A binder for this site has to solve two problems at once. The middle of the target's surface is greasy, built from leucines and phenylalanines that favor a close-fitting nonpolar partner. Around it lies a rim of arginines and acids, where charge matters and a misplaced group can be costly. The target is a nuclear transport factor 2 family protein from Streptomyces, and the binder is a small helical protein of 86 residues. Every structure and binding outcome described here is a computed prediction; none has been measured.

Target sequence: MSGSNAQLIKDHFAAKARFDRATILNQLTSDAKWWVPISGAQRGIATRPIEGGDTIADILTSTLSTQLYAKERTWTIEYVVADDTVGAAQVKLSTALAESGTPYENTYAYIFRFVDGKIAEIWEHLDTAYAFVLFDSAKTN

Starting binder sequence: SVLEEAIKILKKYVNAKSDKEMEKAKKELKKLLKDNNFKKMSIRMVMLALDIFQVIRNNNKGNPEKIREAAKDAIDAAKKIIKAEQ

The predicted pose of the binder on its target:
Amino acid sequence: MSGSNAQLIKDHFAAKARFDRATILNQLTSDAKWWVPISGAQRGIATRPIEGGDTIADILTSTLSTQLYAKERTWTIEYVVADDTVGAAQVKLSTALAESGTPYENTYAYIFRFVDGKIAEIWEHLDTAYAFVLFDSAKTN
Amino acid sequence: SVLEEAIKILKKYVNAKSDKEMEKAKKELKKLLKDNNFKKMSIRMVMLALDIFQVIRNNNKGNPEKIREAAKDAIDAAKKIIKAEQ
Repeated sequence: MSGSNAQLIKDHFAAKARFDRATILNQLTSDAKWWVPISGAQRGIATRPIEGGDTIADILTSTLSTQLYAKERTWTIEYVVADDTVGAAQVKLSTALAESGTPYENTYAYIFRFVDGKIAEIWEHLDTAYAFVLFDSAKTN
Repeated sequence: SVLEEAIKILKKYVNAKSDKEMEKAKKELKKLLKDNNFKKMSIRMVMLALDIFQVIRNNNKGNPEKIREAAKDAIDAAKKIIKAEQ
């Protein structure tokens, strides 16, 4: 149901913010796919979507997620809309770079596809130019 | 070449049979890249690609085809980062 899927998006960001693996896993289909915006780019860490609800939940809640960004994070949901099959959210991530403590604030756009009230696809977009410039600048200090 | 040496270490990493072997290969690769003046962020991205492989392998025990695909993806991602800096 479309109202339920908009709430699912809100609940998903809340679960990510508290590193709640069990909740995130339950929100995803078993074959869920997650596209990151730098897949295929020169500095990309993935060339294809990350596949599997269990793998996605692990990455989002493991120490992997704290290698780039500090554990203390705030997701601010600016817009959310969904119907039974597709949803979108504009959100702001406020945190710091893990190594340097440099403040990091970036706006993300997400597209979600749903199957039976679960997230089947996550398409993540952000200002990658800002992110890479900030990370490269921090190492020079 | 640094790329040829890195590929050897990457293959040791994805084929490692213990956590100890994995950690040793990660340290070898990190040292190789540091000794060749790679940027800290580039080294960190390579290490992250390896850690993602480990998560995928742990979640796909009993599916050797998926593990082989993930190993290829991790090696390819690391190679792209290393090539981009050279």

In the starting model, the binder's helix 3 does most of the work. M41, M45 and L48 lie against the target's F135, F132 and L64, while R44 pairs with the target's E99. Further along, D51 hydrogen-bonds to the target's Q67, and N59 to its T55 and D58. Helix 4 adds E69 and D73, both paired with the target's R48. This design is the first incumbent. Each round tests one mutation in the binder against the incumbent of the moment.

## Round 1: M41R

M41 sits on helix 3 and rests against the target's F135. The mutation swaps a flexible, nonpolar side chain for a long, positively charged one. Can I order M41R without worrying about losing binding?

Result: No, predicted binding drops by a large margin, and the incumbent stays. The model finds no reliable placement for the variant, so there are no new contacts to read. A likely reason is that a charge is poorly suited to a spot facing a phenylalanine.

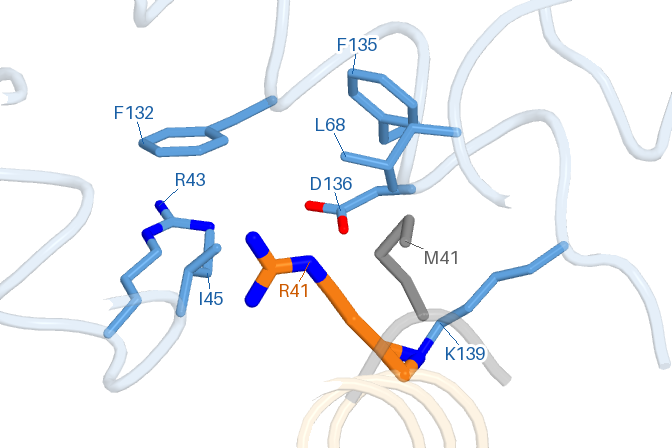
Close-up of M41R, with the old side chain gray, the new one orange and the target's R43, I45, L68, F132, F135, D136 and K139 blue. Each close-up shows one of several predicted models, with close polar atoms joined by dashes; a bond that most other predictions lack is treated as absent in the text.

## Round 2: I52G

I52, in the middle of helix 3, makes only light contact with the target's I45, I59 and L64. Glycine removes the side chain altogether. True or false: I52G would cost the binder some of its binding to the target.

Result: True; the predicted loss is large, and the starting design remains the incumbent. No trustworthy bound arrangement emerges. Probably the nonpolar bulk of isoleucine matters more than its light contacts suggest, and glycine is also known to loosen helices.

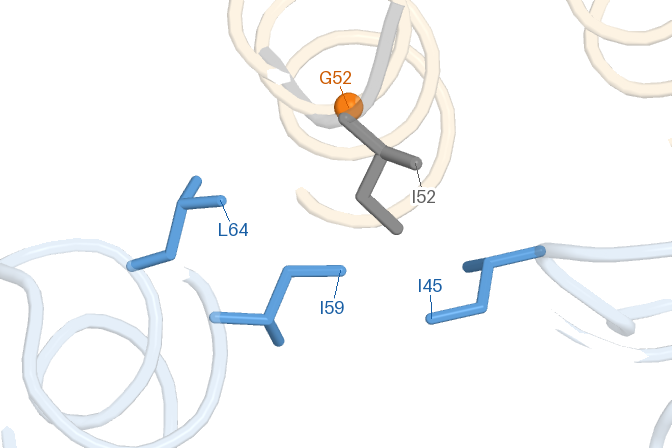
Close-up of I52G, laid onto the earlier design's pose, with the target's I45, I59 and L64.

## Round 3: I52W

The same position now goes the other way, from isoleucine to the much larger, aromatic tryptophan. The light contacts with the target's I45, I59 and L64 are again at stake. Following I52W, how does the binder compare with the incumbent in its binding to the target?

Result: It is predicted to bind far worse, so nothing is carried forward. The modelled complex is again too uncertain to interpret. Tryptophan is probably too large here, just as glycine is probably too small.

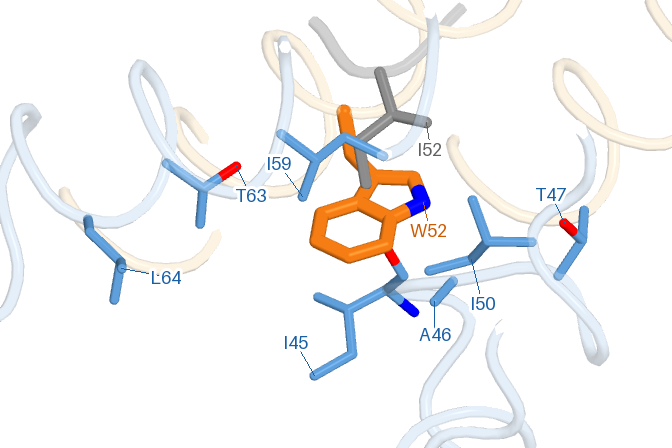
Close-up of I52W, with the target's I45, A46, T47, I50, I59, T63 and L64.

## Round 4: N60S

N60 lies in the loop after helix 3 and just grazes the target's T55. Serine is smaller but still polar. I'm deciding whether to order the N60S variant of this binder. Does it bind the target better or worse than the incumbent?

Result: Neither; predicted binding is about the same, and the incumbent is kept. S60 has no lasting contact with the target. Since N60 contributes so little contact, there is probably little to lose.

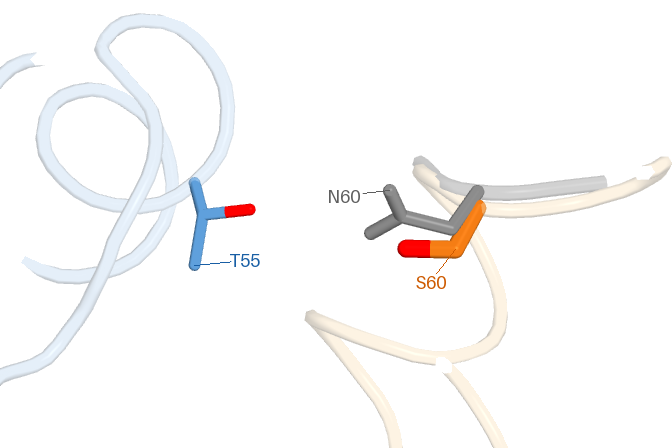
Close-up of N60S, with the target's T55.

## Round 5: R44Q

R44 on helix 3 lies against the target's L68 and E99 and forms a salt bridge with E99. Glutamine is polar but uncharged, so it cannot keep that salt bridge. Can I order R44Q without worrying about losing binding?

Result: Yes, binding is expected to hold roughly steady, though with no gain to carry forward. Q44 keeps the contact with the target's L68 but loses E99, and the binder's L48 and N59 lose their packing on L64 and D54. The outcome suggests that this salt bridge adds little in this context.

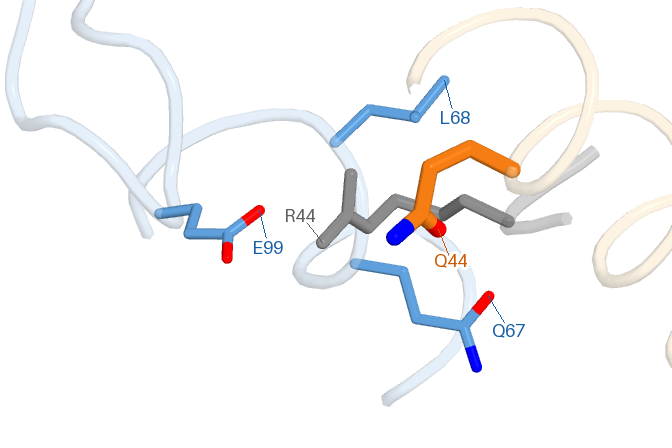
Close-up of R44Q, with the target's Q67, L68 and E99.

## Round 6: D51W

D51 on helix 3 touches the target's L64 and hydrogen-bonds to Q67. Tryptophan gives up the negative charge for a broad aromatic surface. True or false: D51W would cost the binder some of its binding to the target.

Result: False; binding is predicted to be retained at about the same level, and the incumbent does not change. W51 covers the target's I59, S62 and L64, while the binder's L48 loses its contact with L64. The new nonpolar contact may offset the lost hydrogen bond.

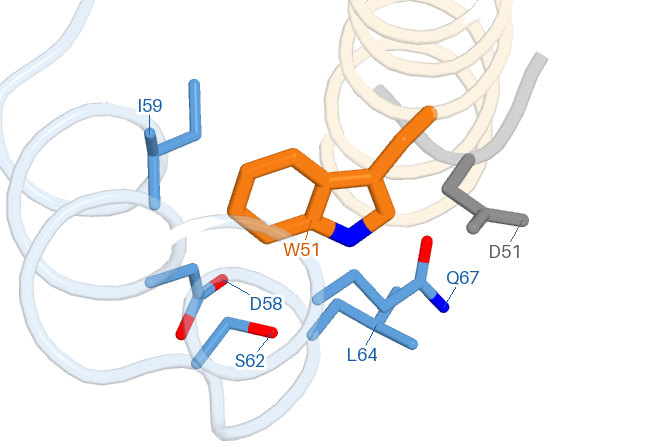
Close-up of D51W, with the target's D58, I59, S62, L64 and Q67.

## Round 7: N59Y

N59, near the end of helix 3, sits against the target's D54 and hydrogen-bonds to T55 and D58. Tyrosine is larger and aromatic, though it keeps a polar hydroxyl. Following N59Y, how does the binder compare with the incumbent in its binding to the target?

Result: It is predicted to bind much worse, and the mutation is dropped. The model cannot place the variant with confidence. Tyrosine's extra size is a plausible cause at a position where a compact polar side chain already fits.

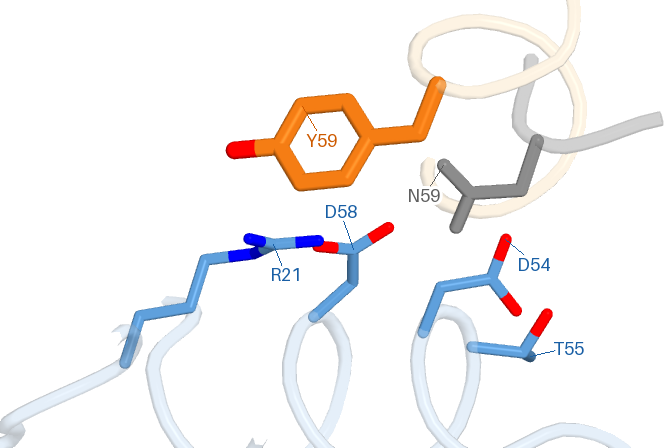
Close-up of N59Y, with the target's R21, D54, T55 and D58.

## Round 8: A84H

A84 is near the end of helix 4 and has no lasting contact with the target. Histidine brings a larger, polar aromatic ring. I'm deciding whether to order the A84H variant of this binder. Does it bind the target better or worse than the incumbent?

Result: Better; binding is predicted to improve, and A84H becomes the new incumbent. H84 now lies against the target's R43 and hydrogen-bonds to it. The likely benefit is a polar contact where alanine made none.

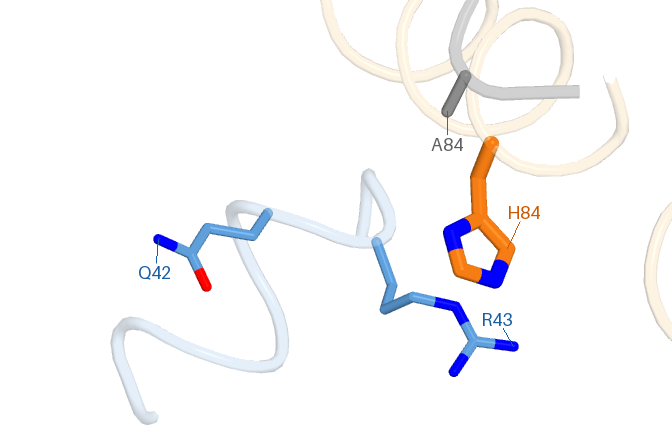
Close-up of A84H, with the target's Q42 and R43.

## Round 9: V55F

With H84 in place, attention returns to helix 3, where the binder's V55 sits against the target's T55 and D58. Phenylalanine is still nonpolar but considerably larger. Can I order V55F without worrying about losing binding?

Result: No, the computed binding falls sharply, and the A84H design stays in front. No dependable pose is found. Valine's modest size probably suits this spot, while the larger ring does not.

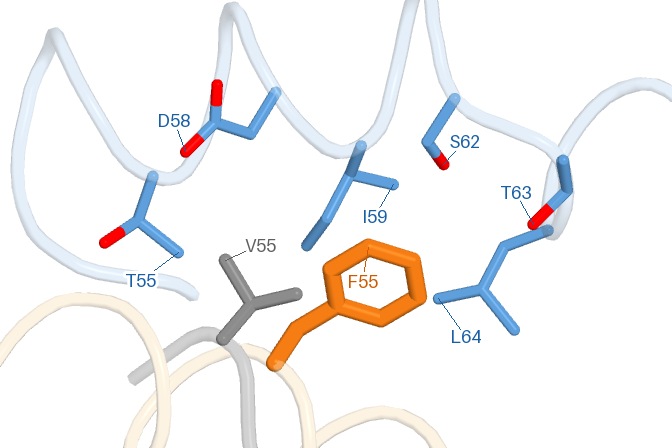
Close-up of V55F, with the target's T55, D58, I59, S62, T63 and L64.

## Round 10: A77H

A77 on helix 4 rests against the target's G44. Histidine would add bulk and polarity on the same helix as H84. True or false: A77H would cost the binder some of its binding to the target.

Result: True; binding is predicted to drop, and the incumbent stands. H77 touches the target's I45 instead of G44, and the binder's K80 also reaches I45. However, H84 loses its hydrogen bond to R43. The larger side chain may disturb a close contact that alanine allows.

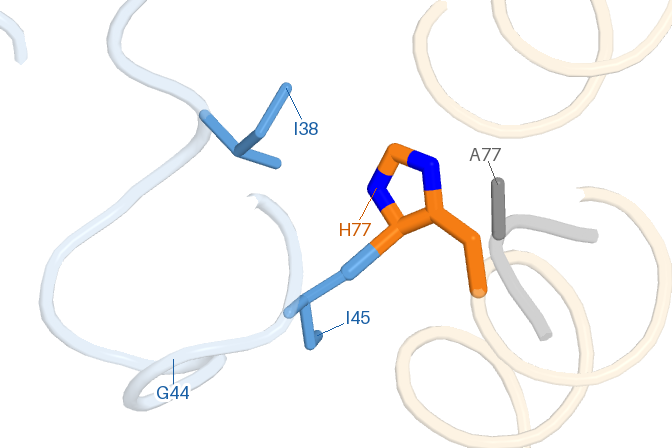
Close-up of A77H, with the target's I38, G44 and I45.

## Round 11: I52A

In the current incumbent, I52 on helix 3 packs against the target's I59. Alanine is nonpolar and comfortable in a helix, but much smaller. Following I52A, how does the binder compare with the incumbent in its binding to the target?

Result: It is predicted to bind far worse, and isoleucine stays. Once more the model gives no pose worth reading. Because alanine suits helices, the result points to lost side-chain size as the likelier problem.

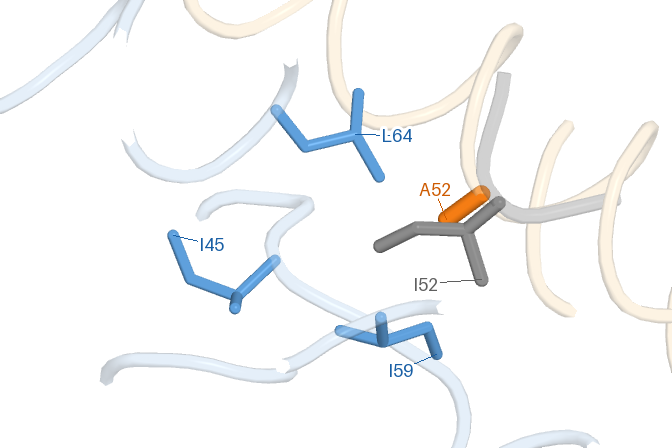
Close-up of I52A, with the target's I45, I59 and L64.

## Round 12: E69F

E69 on helix 4 touches the target's R48 and forms a salt bridge with it. Phenylalanine replaces the negative charge with an aromatic ring. I'm deciding whether to order the E69F variant of this binder. Does it bind the target better or worse than the incumbent?

Result: Worse; predicted binding declines, and E69 is kept. F69 still touches the target's R48, but without the salt bridge. Elsewhere, the binder's M41 gains F132 and R44 gains F135, while L48 loses L68. The lost charge pairing is a reasonable explanation.

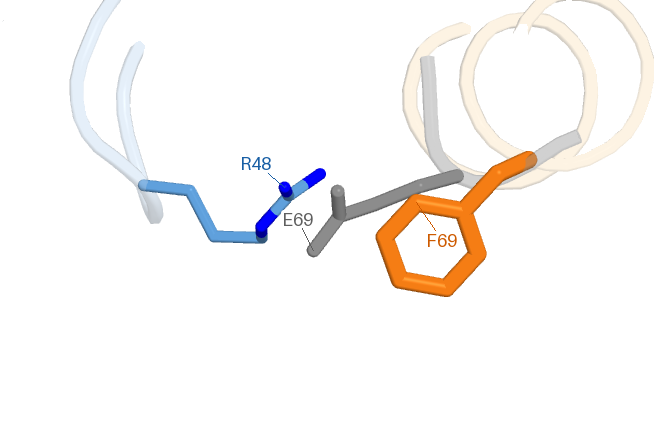
Close-up of E69F, with the target's R48.

## Round 13: D51L

D51 still touches the target's L64 and hydrogen-bonds to Q67. Leucine is nonpolar, as tryptophan largely is, but smaller and not aromatic. Can I order D51L without worrying about losing binding?

Result: No, a large loss is predicted, and the incumbent is unchanged. The variant has no reliable pose. Leucine cannot make the hydrogen bond to Q67, but that cannot be the whole story, because D51W loses it too and roughly holds its ground.

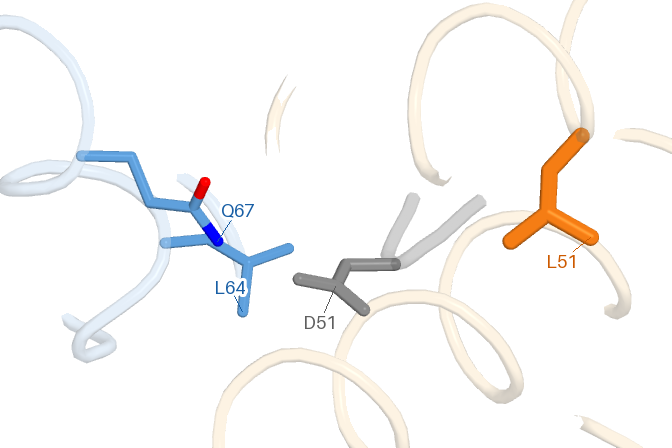
Close-up of D51L, laid onto the earlier design's pose, with the target's L64 and Q67.

## Round 14: I56V

I56 on helix 3 only brushes the target's T55. Valine is slightly smaller and similarly nonpolar. True or false: I56V would cost the binder some of its binding to the target.

Result: True; binding is predicted to fall, and I56 remains. V56 brushes T55 just as before, yet the whole pose shifts. The binder's L48 loses the target's L68, and H84 loses R43 entirely. The local contacts do not explain why so small a change does this.

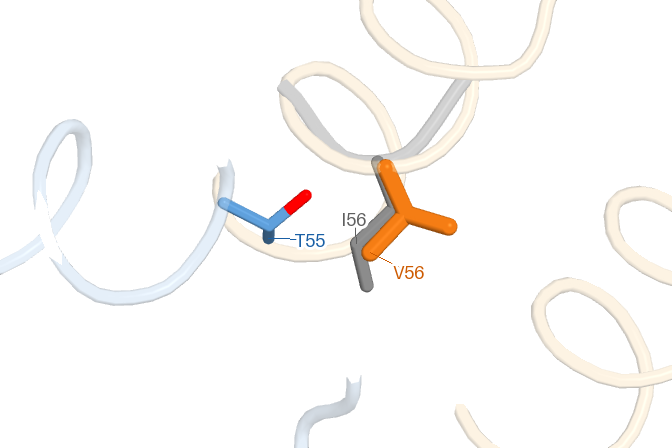
Close-up of I56V, with the target's T55.

## Round 15: D73N

D73 on helix 4 also touches the target's R48 and forms a salt bridge with it. Asparagine is nearly the same size but carries no charge. Following D73N, how does the binder compare with the incumbent in its binding to the target?

Result: It is expected to bind worse, so D73 is retained. N73 contacts the target's T47 rather than R48, and the binder's H84 loses its contact with R43. With size nearly unchanged, the missing negative charge is the likely cause.

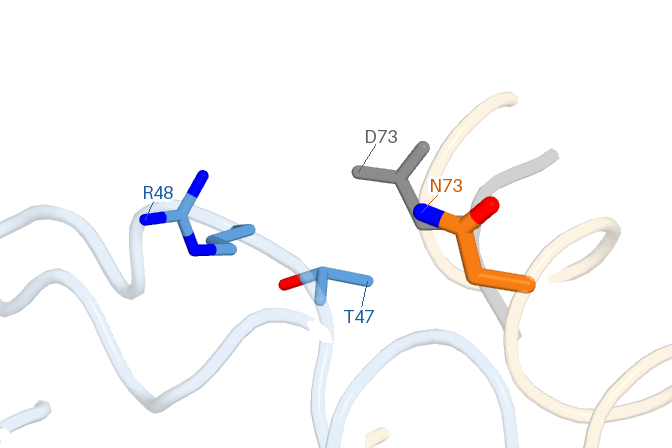
Close-up of D73N, with the target's T47 and R48.

## Round 16: K66F

K66, on helix 4, makes slight contact with the target's E51. Phenylalanine exchanges its positive charge for an aromatic ring. I'm deciding whether to order the K66F variant of this binder. Does it bind the target better or worse than the incumbent?

Result: Worse; the predicted drop is large, and K66 stays. F66 actually packs more firmly on the target's E51, and the binder's K40 gains T140. An uncharged ring is probably a poor partner for an acid, though these contacts do not account for the size of the loss.

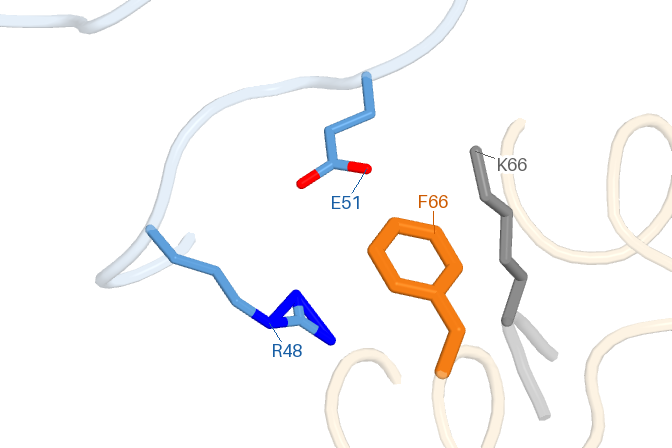
Close-up of K66F, with the target's R48 and E51.

## Round 17: L48Y

L48 on helix 3 lies against the target's L64 and L68. Tyrosine is larger and aromatic, with a polar hydroxyl. Can I order L48Y without worrying about losing binding?

Result: Yes, binding is predicted to improve by a large margin, and L48Y joins A84H in the new incumbent. Y48 keeps the target's L64 and L68 and adds S65 and Q67. The binder's K40 gains contacts with K139 and N141, while R44 trades its salt bridge with E99 for a hydrogen bond to the backbone of T66. A broader side chain that is both aromatic and polar probably suits this mixed surface.

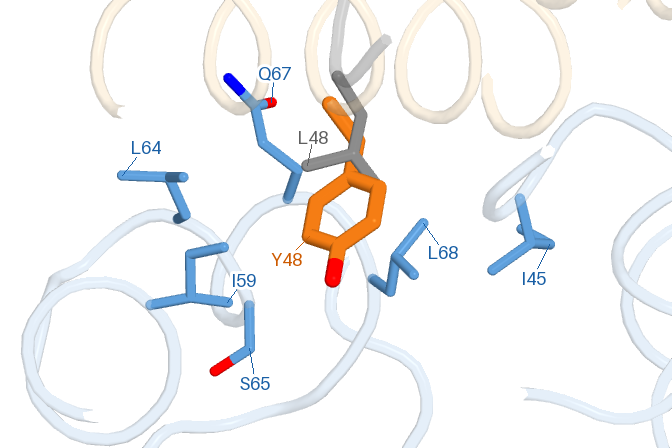
Close-up of L48Y, with the target's I45, I59, L64, S65, Q67 and L68.

## Round 18: D51S

In the new incumbent, D51 keeps its contact with the target's L64 and its hydrogen bond to Q67. Serine is smaller and polar, but uncharged. True or false: D51S would cost the binder some of its binding to the target.

Result: True; a drop in binding is predicted, and D51 is kept. S51 still touches L64 but loses the hydrogen bond to Q67. Nearby, the binder's Y48 gives up Q67 and gains I45, and R44 loses its hydrogen bond to the backbone of T66. Serine is probably too short to replace aspartate here.

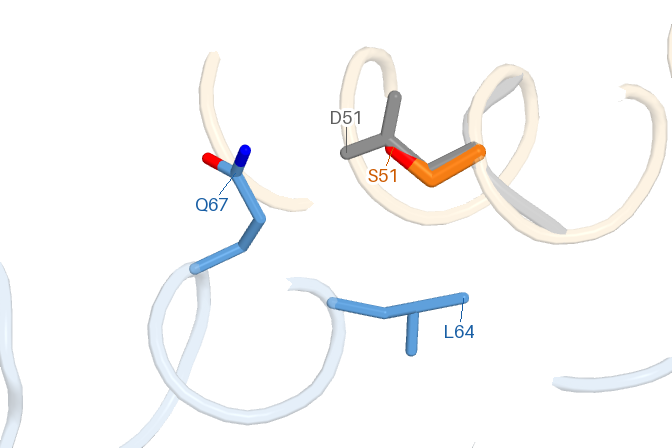
Close-up of D51S, with the target's L64 and Q67.

## Round 19: M45R

M45 on helix 3 packs against the target's F135. Arginine is long enough to reach the same area, but it brings a positive charge. Following M45R, how does the binder compare with the incumbent in its binding to the target?

Result: It is predicted to bind worse, and the incumbent holds. R45 touches the target's L68, F132 and F135, but its charge lies close to that of R43. The binder's K40 also loses its contacts with K139 and N141. Repulsion between like charges is a likely contributor.

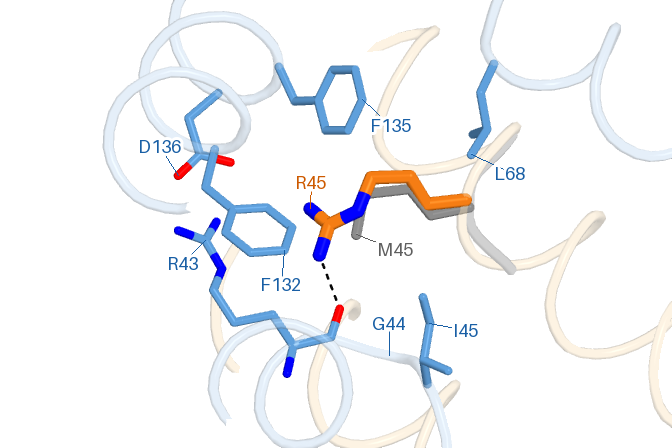
Close-up of M45R, with the target's R43, G44, I45, L68, F132, F135 and D136.

## The final design

The best design overall is the starting binder with A84H/L48Y. It is predicted to bind far better than the start, and its modelled interface is confident.

Final binder sequence: SVLEEAIKILKKYVNAKSDKEMEKAKKELKKLLKDNNFKKMSIRMVMYALDIFQVIRNNNKGNPEKIREAAKDAIDAAKKIIKHEQ

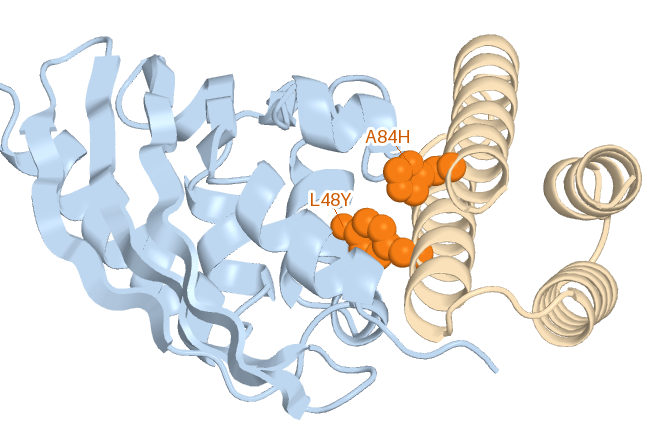
The whole final complex, with the target pale blue, the binder pale orange and the side chains that differ from the start shown as orange spheres.

## What this target wants from a binder

The predictions favor a helix 3 that is nonpolar but carefully sized. Positions 41 and 45 face the target's phenylalanines and favor methionine over arginine. Position 52 favors isoleucine: glycine, alanine and tryptophan all fare far worse. Position 55 favors valine over phenylalanine, and position 56 favors isoleucine even over valine, for reasons the contacts leave unclear. Position 48 rewards tyrosine, which spans the target's greasy L64 and L68 and the more polar S65 and Q67.

Polar positions need equal care. At 59, asparagine is favored over tyrosine. At 51, aspartate is the safe choice; tryptophan roughly matches it in the starting design, but leucine and serine do not in later ones. On helix 4, negative charges at 69 and 73 suit the target's R48, and a positive charge at 66 suits its E51. Histidine at 84 adds a useful contact with R43, while position 77 favors a small alanine beside G44.

Some places are more forgiving. Serine at 60 and glutamine at 44 change little, although both were tried only in the starting design, before Y48 gave R44 new contacts. What the predictions advise against is positive charge over the phenylalanines, loss of the charges that face R48 and E51, and careless changes of size along the middle of helix 3.